# Editing a minibinder against ribosome-binding factor A

The target was ribosome-binding factor A from a Planctomycetota bacterium.

Target sequence: MASDRRRKQLARAIQQRISHLLIYEMKDPRASFVTITGVDINQDLSIAEIRYTTLESGARSKTQHMLDHAAGFLRTQIAHEIDIRSAPRLDFQYDLGAERVALIEQLLIDAKKGEPAEVDSDSDESQGPQTEA

Starting binder: SYVEILEAVLAELESMPSPSQSDFNRVHARLLKYGRKLLKENGKDDEEVRRRIARVFARYNELLFKWIAQQ

This is the structural model for those sequences.
Amino acid sequence: MASDRRRKQLARAIQQRISHLLIYEMKDPRASFVTITGVDINQDLSIAEIRYTTLESGARSKTQHMLDHAAGFLRTQIAHEIDIRSAPRLDFQYDLGAERVALIEQLLIDAKKGEPAEVDSDSDESQGPQTEA
Amino acid sequence: SYVEILEAVLAELESMPSPSQSDFNRVHARLLKYGRKLLKENGKDDEEVRRRIARVFARYNELLFKWIAQQ
Repeated sequence: MASDRRRKQLARAIQQRISHLLIYEMKDPRASFVTITGVDINQDLSIAEIRYTTLESGARSKTQHMLDHAAGFLRTQIAHEIDIRSAPRLDFQYDLGAERVALIEQLLIDAKKGEPAEVDSDSDESQGPQTEA
Repeated sequence: SYVEILEAVLAELESMPSPSQSDFNRVHARLLKYGRKLLKENGKDDEEVRRRIARVFARYNELLFKWIAQQ
């Protein structure tokens, strides 16, 4: 079976090649909104799990069907471009983890903007507006 | 506008001399945020905005796959 280094090298090549094909060779306009976020390959190189996101989250089912329908074409192009005897079968999976990580990072940034440096305007509240009395 | 913000977010990535995986992840998240807002707020009548969004994402994906090839 393939070493971890060989599998990682192949995964990067597949990610690079699929990303290129989605930009330049796909007829469906939704392909340009797809980002391949990662590839994992099993030990005997028979299956590649391809993780993706899409800009149009409401069209996720349509995007999944487009990728599944194109899988044979993409597999053929990968086999031609990558020096392996048989390209792995492509299994496209939506990457909920990458989307969730990005959301969490944004929430942390927003929370830090609301932190003590902005609360220091307490001096403004305690001293600025005094009603006459 | 959101389309100008989207284009500026991509330009920030293009200006980085040695972007990291974390840089790509942060830029991708911002592109998704602003791209989705643009699609929600712009109807079918704004095909030029839709083309600009598609161009930005295609360029981001191109930067990503080229970066992966260098790793």

All structures and effects of sequence changes described here were inferred from computed predictions, not measured.

## The contacts around the target's Leu55 and Gln16

The first candidate carried Arg36Pro, which seemed to strongly disfavor complex formation relative to the starting design, our initial template. In the binder's second helix, Arg36 had hydrogen-bonded to the target's backbone at Thr54 and Leu55 and formed a salt bridge with Glu99. Proline touched the target's Leu55 and Ser57 but made none of those bonds, and probably strained the helix as well.

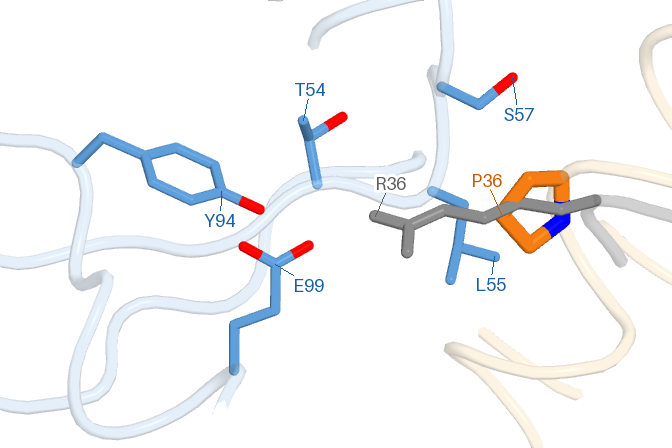
Arg36Pro near the target's Thr54, Leu55 and Glu99, with the old side chain gray, the new one orange and target residues blue. Here and below, any dashes link polar atoms that lie close in one sampled model; only those that persist from model to model count as bonds in the text.

Arg50Thr, Ala54Lys and Leu64Thr came next, all in the third helix, and the model suggested they left affinity far lower. Thr50 gave up a salt bridge to the target's Glu56, while Lys54 lay against the target's Phe33, as alanine had. Thr64 lost leucine's faint contact with the target's Thr35 and Ile36. The missing charge pair was a plausible cause, though not an isolated one.

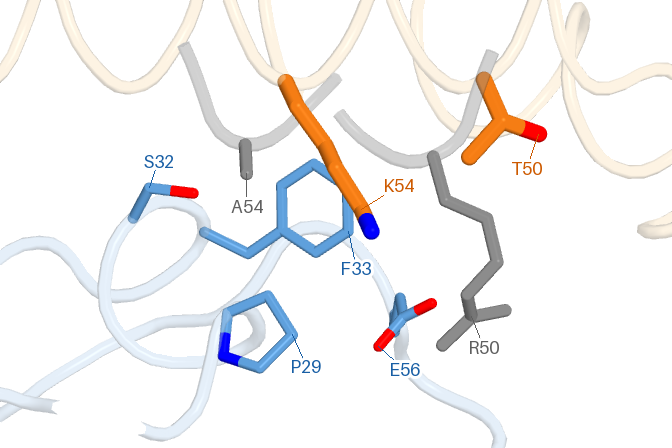
Ala54Lys and Arg50Thr beside the target's Phe33 and Glu56.

Leu32His, Arg36Lys and Phe65Leu together rendered the binder less potent in the prediction. His32 added a hydrogen bond to the target's Thr54 backbone. Lys36 kept the salt bridge to the target's Glu99 but lost arginine's backbone bonds, so charge alone may not replace a guanidinium group. In the third helix, Leu65 retained much of phenylalanine's footprint but no longer reached the target's Ser19.

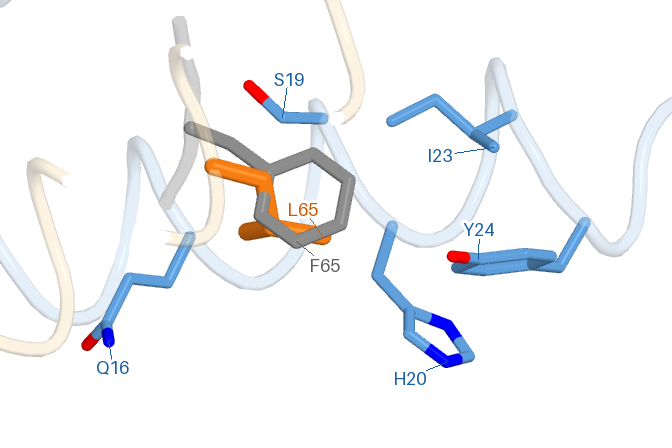
Phe65Leu among the target's Gln16, Ser19, His20 and Ile23.

Ala58Thr, in the third helix, presumably made the binder superior to the template. Threonine only grazed the target's Ile23 and Ser32, just as alanine had, so the local contacts did not explain the gain. Elsewhere, the binder's Arg36 picked up a hydrogen bond to the target's Tyr94. This candidate became the template.

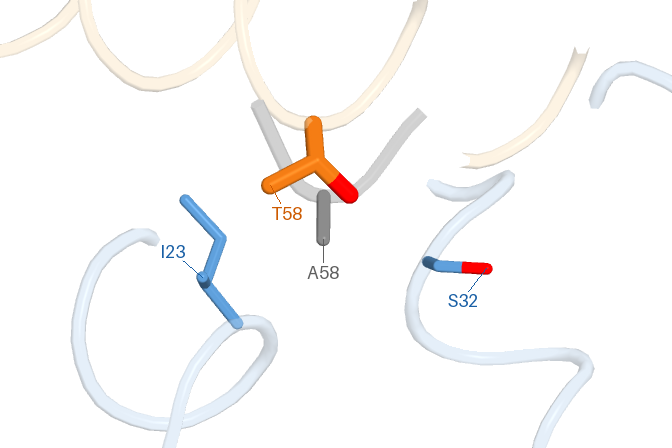
Ala58Thr next to the target's Ile23 and Ser32.

With His28Leu, Glu62Gln and Phe65Glu added, the complex was expected to be more stable. Leu28, in the second helix, kept contact with the target's Thr35 but gave up a hydrogen bond to Thr53. Gln62 traded a hydrogen bond with the target's Tyr24 for contact with Ile23. Glu65 hydrogen-bonded to the target's Gln16 and His20, polar partners that phenylalanine could only lean against, and the binder's Asn61 gained a bond to the target's Ser32 backbone. All three edits were carried forward, though none could be credited alone.

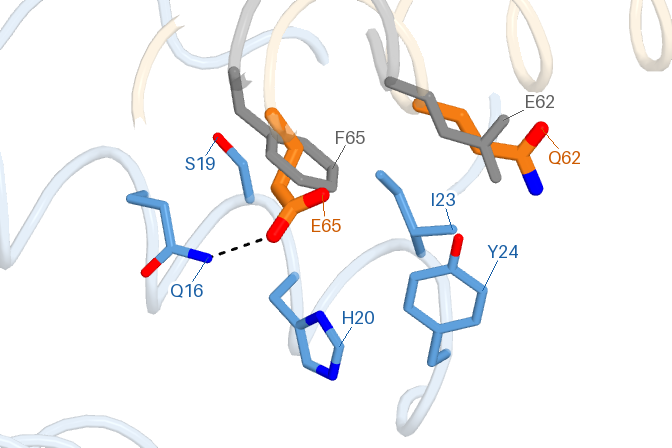
Phe65Glu and Glu62Gln along the target's Gln16, His20, Ile23 and Tyr24.

## The target's strands and adjoining loop

The Leu28Ile and Leu32Ala candidate was predicted to associate less readily than the template. Ile28 still met the target's Thr35, but Ala32 hardly reached the surface that leucine had covered at the target's Thr53 and Leu55. The binder shifted and made new contacts with the target's Ala102, Leu103 and Glu105, which apparently did not compensate.

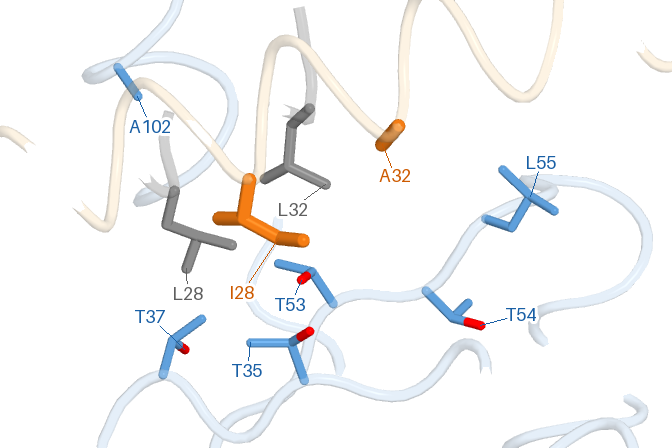
Leu32Ala and Leu28Ile facing the target's Thr35, Thr53 and Leu55.

Leu32Val with Arg50Trp seemed to disfavor complex formation sharply. Valine, although hydrophobic, only brushed the target's Thr53, Thr54 and Leu55, suggesting that leucine's length mattered. Trp50 lay against the target's Phe33 in place of the salt bridge to Glu56, and the binder again moved. Either loss could have contributed.

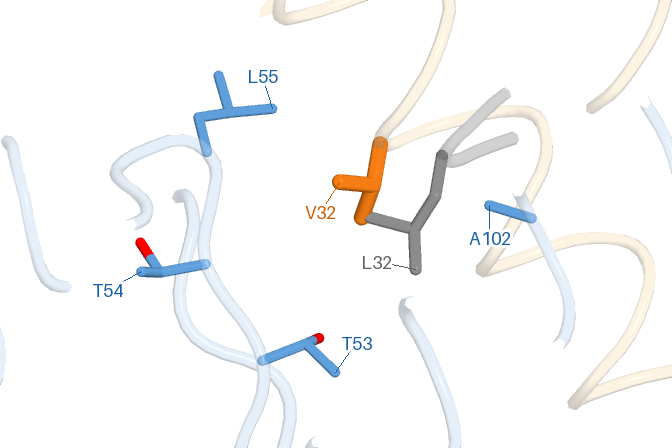
Leu32Val near the target's Thr53, Thr54 and Leu55.

For Asn61Tyr alone, the model suggested far lower affinity. From the third helix, Asn61 had hydrogen-bonded to the target's Thr35 and to the backbone of Ser32 and Val34, while resting against Ile23. A small amide can both donate and accept bonds along a strand edge, and a bulky ring probably could not fit there. The variant could not be placed reliably, so its contacts were unknown.

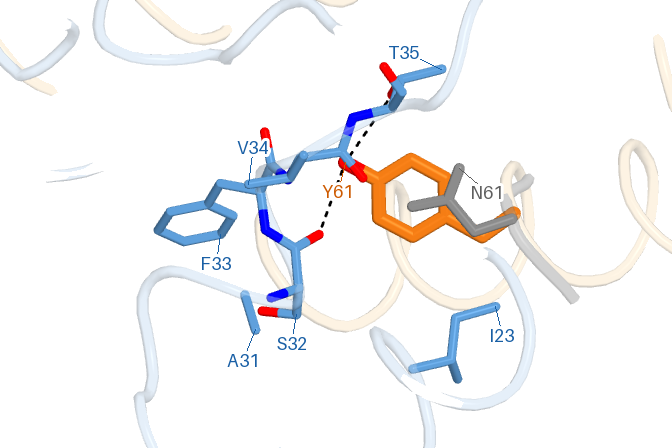
Asn61Tyr with the target's Ile23, Ser32, Val34 and Thr35.

Ile53Val, Ala54Lys and Glu65Asp rendered the binder much less potent, as modelled, and again its position was uncertain. In the template, Ile53 and Ala54 had both touched the target's Phe33, and Glu65 had bonded to its Gln16 and His20. Shortening two side chains while putting a charge beside an aromatic ring offered several possible causes that could not be separated.

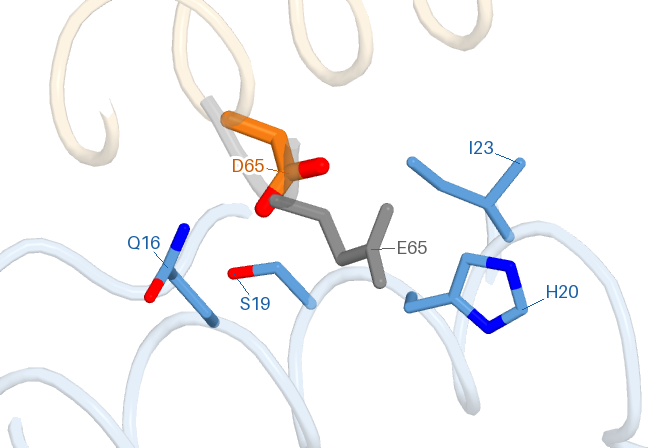
Glu65Asp with the target's Gln16, Ser19 and His20.

Leu32Gly, Arg36Val and Ala69Asn presumably made the binder inferior to the template. Gly32 kept only a trace of contact with the target's Leu55. Val36 still touched that leucine but could not reproduce arginine's bonds to the target's backbone and Tyr94, and the binder shifted. Asn69, near the end of the third helix, met the target's Gln16 as alanine had, so the second-helix edits were the likelier culprits.

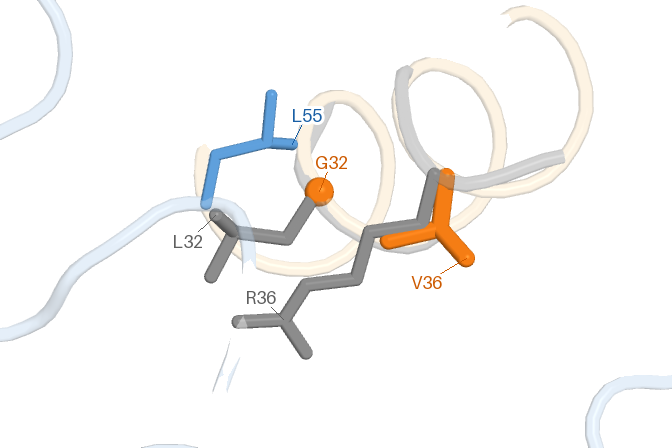
Arg36Val and Leu32Gly by the target's Leu55, with the old binder laid onto the new pose.

## The target's helices and the surface between them

With Arg30Phe and Ala69Leu, the complex was expected to be far less stable. Arg30, in the second helix, had only skimmed the target's Glu105, and phenylalanine found no lasting partner. Leu69 kept the contact with the target's Gln16. Elsewhere, the binder's Leu39 lost touch with the target's Glu56 and its Gln62 gained a bond to Tyr24. These modest changes did not account for so large a drop.

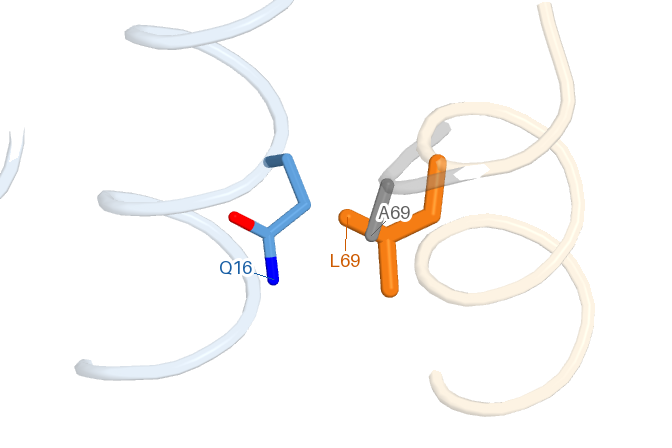
Ala69Leu beside the target's Gln16.

The Phe57Lys candidate was predicted to associate much less readily. The binder's Phe57, in the third helix, had lain against the target's Phe33 and Leu55. Lysine turned instead toward the target's Thr35 and hydrogen-bonded to its Val34 backbone. The binder shifted, and both Arg36 and Asn61 lost a bond to the target's backbone. A new polar bond was apparently a poor exchange for covering that hydrophobic patch.

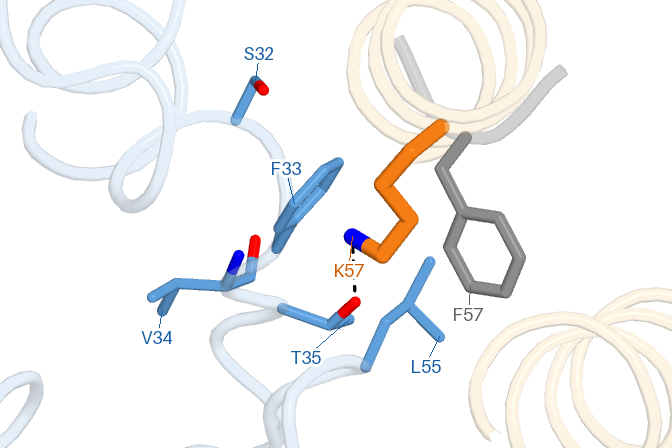
Phe57Lys among the target's Phe33, Val34, Thr35 and Leu55.

Leu64Tyr, Glu65Lys and Ile68Val seemed to disfavor complex formation heavily. Tyr64 made only glancing contacts, and Lys65 occupied glutamate's place without its hydrogen bonds to the target's Gln16 and His20. Val68 retained the target's Gln15 but lost Arg12 and Gln16, which isoleucine had reached. The binder moved and also lost contacts at its Leu32 and Phe57, so the disturbance extended well beyond the edited turns.

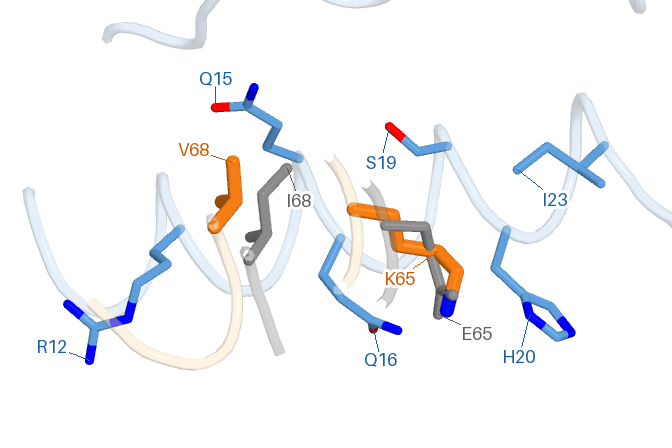
Glu65Lys and Ile68Val along the target's Arg12, Gln15, Gln16 and His20.

The model suggested that Tyr34Val left affinity about where it was. Tyrosine in the binder's second helix had touched the target's Ile109, whereas valine made no persistent contact. That interaction was probably dispensable, or was offset by a new bond from the binder's Gln62 to the target's Tyr24. The template kept its tyrosine.

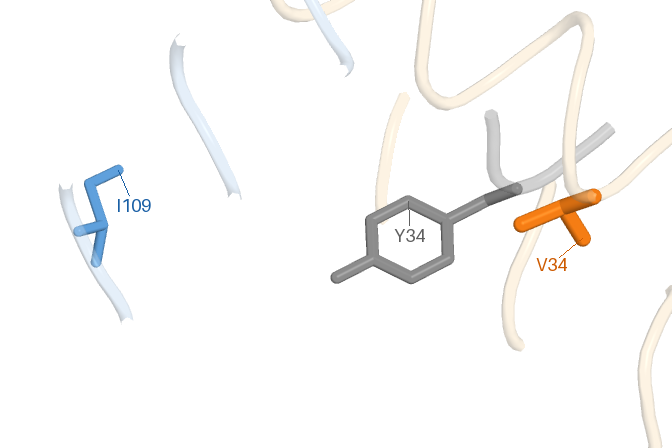
Tyr34Val near the target's Ile109.

Asn61Met rendered the binder far less potent in the prediction, with no dependable placement on the target. Methionine is flexible and slimmer than tyrosine, but it lacks the amide that had bonded to the target's Ser32, Val34 and Thr35. Taken together, the two substitutions suggested that this site needed compact hydrogen-bonding chemistry, beyond simply having its space filled.

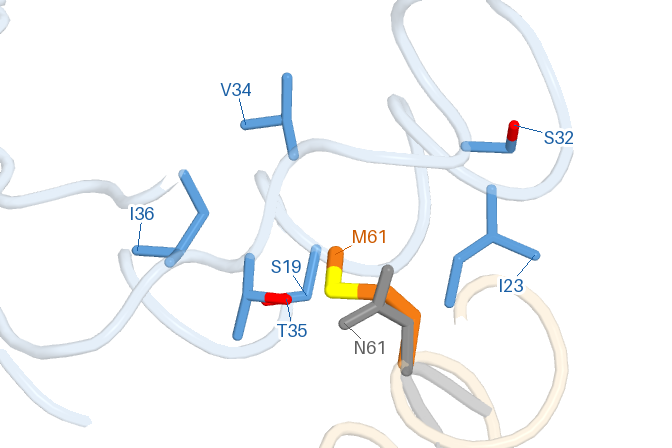
Asn61Met near the target's Ser32, Val34 and Thr35, with the variant laid onto the earlier design's pose.

Arg36His with Ile68Trp presumably left the binder inferior to the template. His36 kept a hydrogen bond to the target's Leu55 backbone but lost those to Thr54 and Tyr94. Trp68 met the target's Arg12, Gln15 and Gln16, as isoleucine had, so its bulk brought no new partners. The result fitted a preference for arginine's reach at position 36, though tryptophan might have shared the blame.

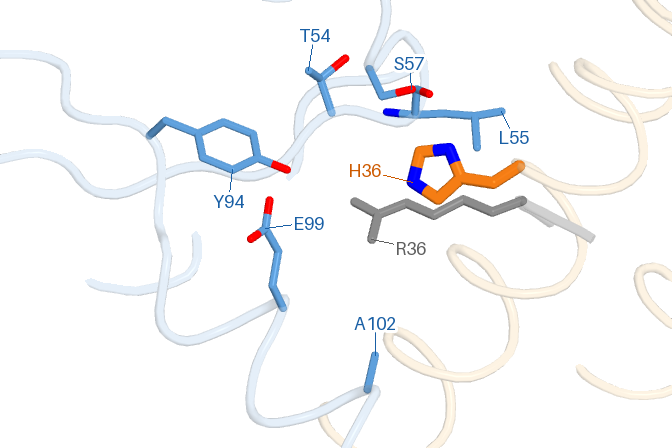
Arg36His among the target's Thr54, Leu55, Tyr94 and Glu99.

With Arg30Ala, Glu65Asp and Ile68Val, the complex was expected to be much less stable. Ala30 lost the faint contact with the target's Glu105, while Val68 this time kept isoleucine's partners. Asp65 preserved the charge but, being a methylene shorter, hardly reached the target's Gln16 and His20 and lost the hydrogen bonds. The binder shifted, and that shortfall in reach was one likely contributor.

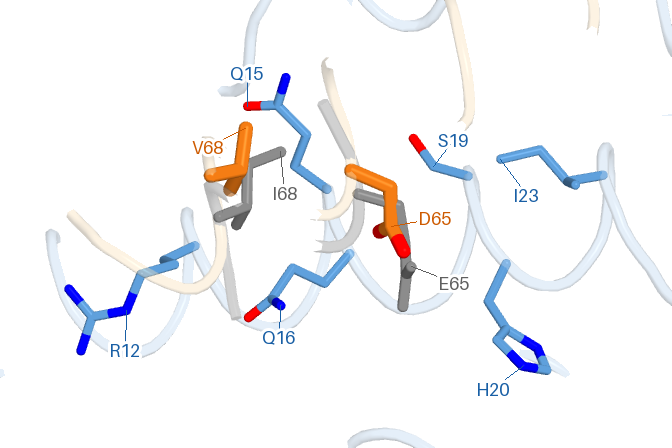
Glu65Asp and Ile68Val facing the target's Arg12, Gln15, Gln16 and His20.

The Lys33Val and Leu64Arg candidate was predicted to associate more readily than the template. Val33, in the second helix, surrendered a salt bridge to the target's Glu105 but kept contact with Glu105, Gln106 and Ile109 and added Ala102, plausibly a snugger hydrophobic fit. Arg64 hydrogen-bonded to the target's Thr37 backbone, where leucine had only grazed neighboring residues. The binder's Arg36 lost its bond to the target's Tyr94. Both edits entered the template, their separate contributions unresolved.

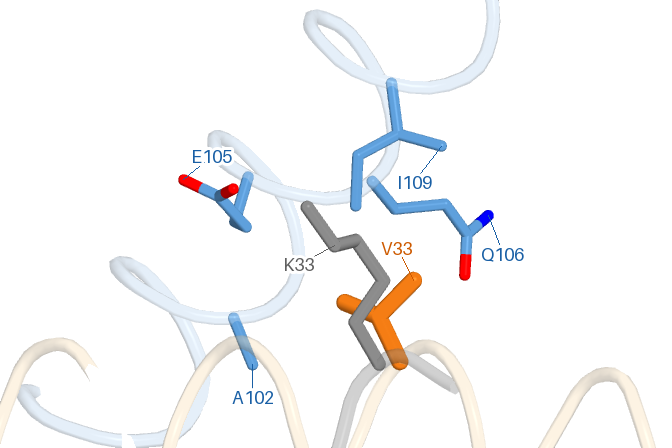
Lys33Val against the target's Ala102, Glu105, Gln106 and Ile109.

Arg64Leu with Glu65Ile seemed to leave complex formation essentially unaffected. Leu64 gave up the bond to the target's Thr37. Ile65 covered the target's Gln16, Ser19 and His20 as glutamate had, and bonded to Gln16 through its own backbone, while the binder's Tyr60 gained contact with the target's Thr35. Neither Arg64 nor Glu65 therefore appeared indispensable, at least when exchanged together. The template stayed unchanged.

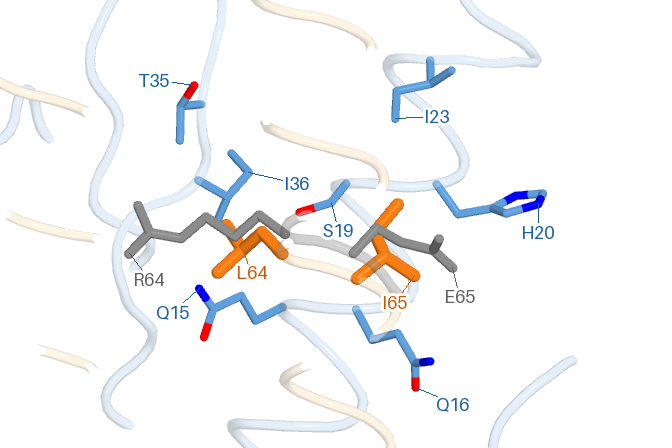
Glu65Ile and Arg64Leu near the target's Gln16, His20, Thr35 and Ile36.

## The whole interface

The best design carried His28Leu, Lys33Val, Ala58Thr, Glu62Gln, Leu64Arg and Phe65Glu. It was predicted to bind far better than the starting design, with a confidently modelled interface.

Final binder: SYVEILEAVLAELESMPSPSQSDFNRVLARLLVYGRKLLKENGKDDEEVRRRIARVFTRYNQLREKWIAQQ

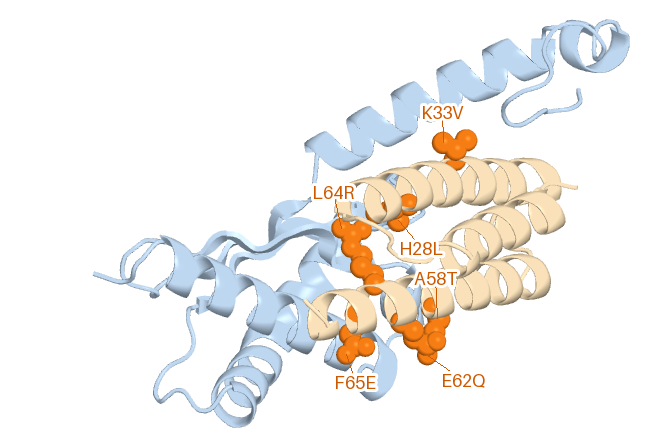
The final complex, with the target pale blue, the binder pale orange and side chains that differ from the start as orange spheres.

The predictions favored a binder that combined hydrophobic cover with bonds to the target's exposed backbone. Single edits gave the clearest evidence for three binder positions: Asn61, a small amide against the target's Ser32, Val34 and Thr35; Phe57, a nonpolar ring over its Phe33 and Leu55; and Arg36, a long donor reaching the backbone of its Thr54 and Leu55. Threonine at binder position 58 was also preferred to alanine, for no evident structural reason.

Combined edits supported, less firmly, a full-length leucine at binder position 32, Arg50 opposite the target's Glu56, and a compact hydrophobic residue at 33 against the helix bearing the target's Ala102 and Ile109. Binder position 65 accommodated glutamate or isoleucine, and 64 arginine or leucine, while Tyr34 appeared replaceable.

The predictions argued against proline at binder position 36, lysine at 57, and large or nonpolar side chains at 61. Shortening Leu32 or Ile68, replacing Arg30, and placing lysine at 54 or aspartate or lysine at 65 also accompanied weaker predicted binding, though always alongside other edits.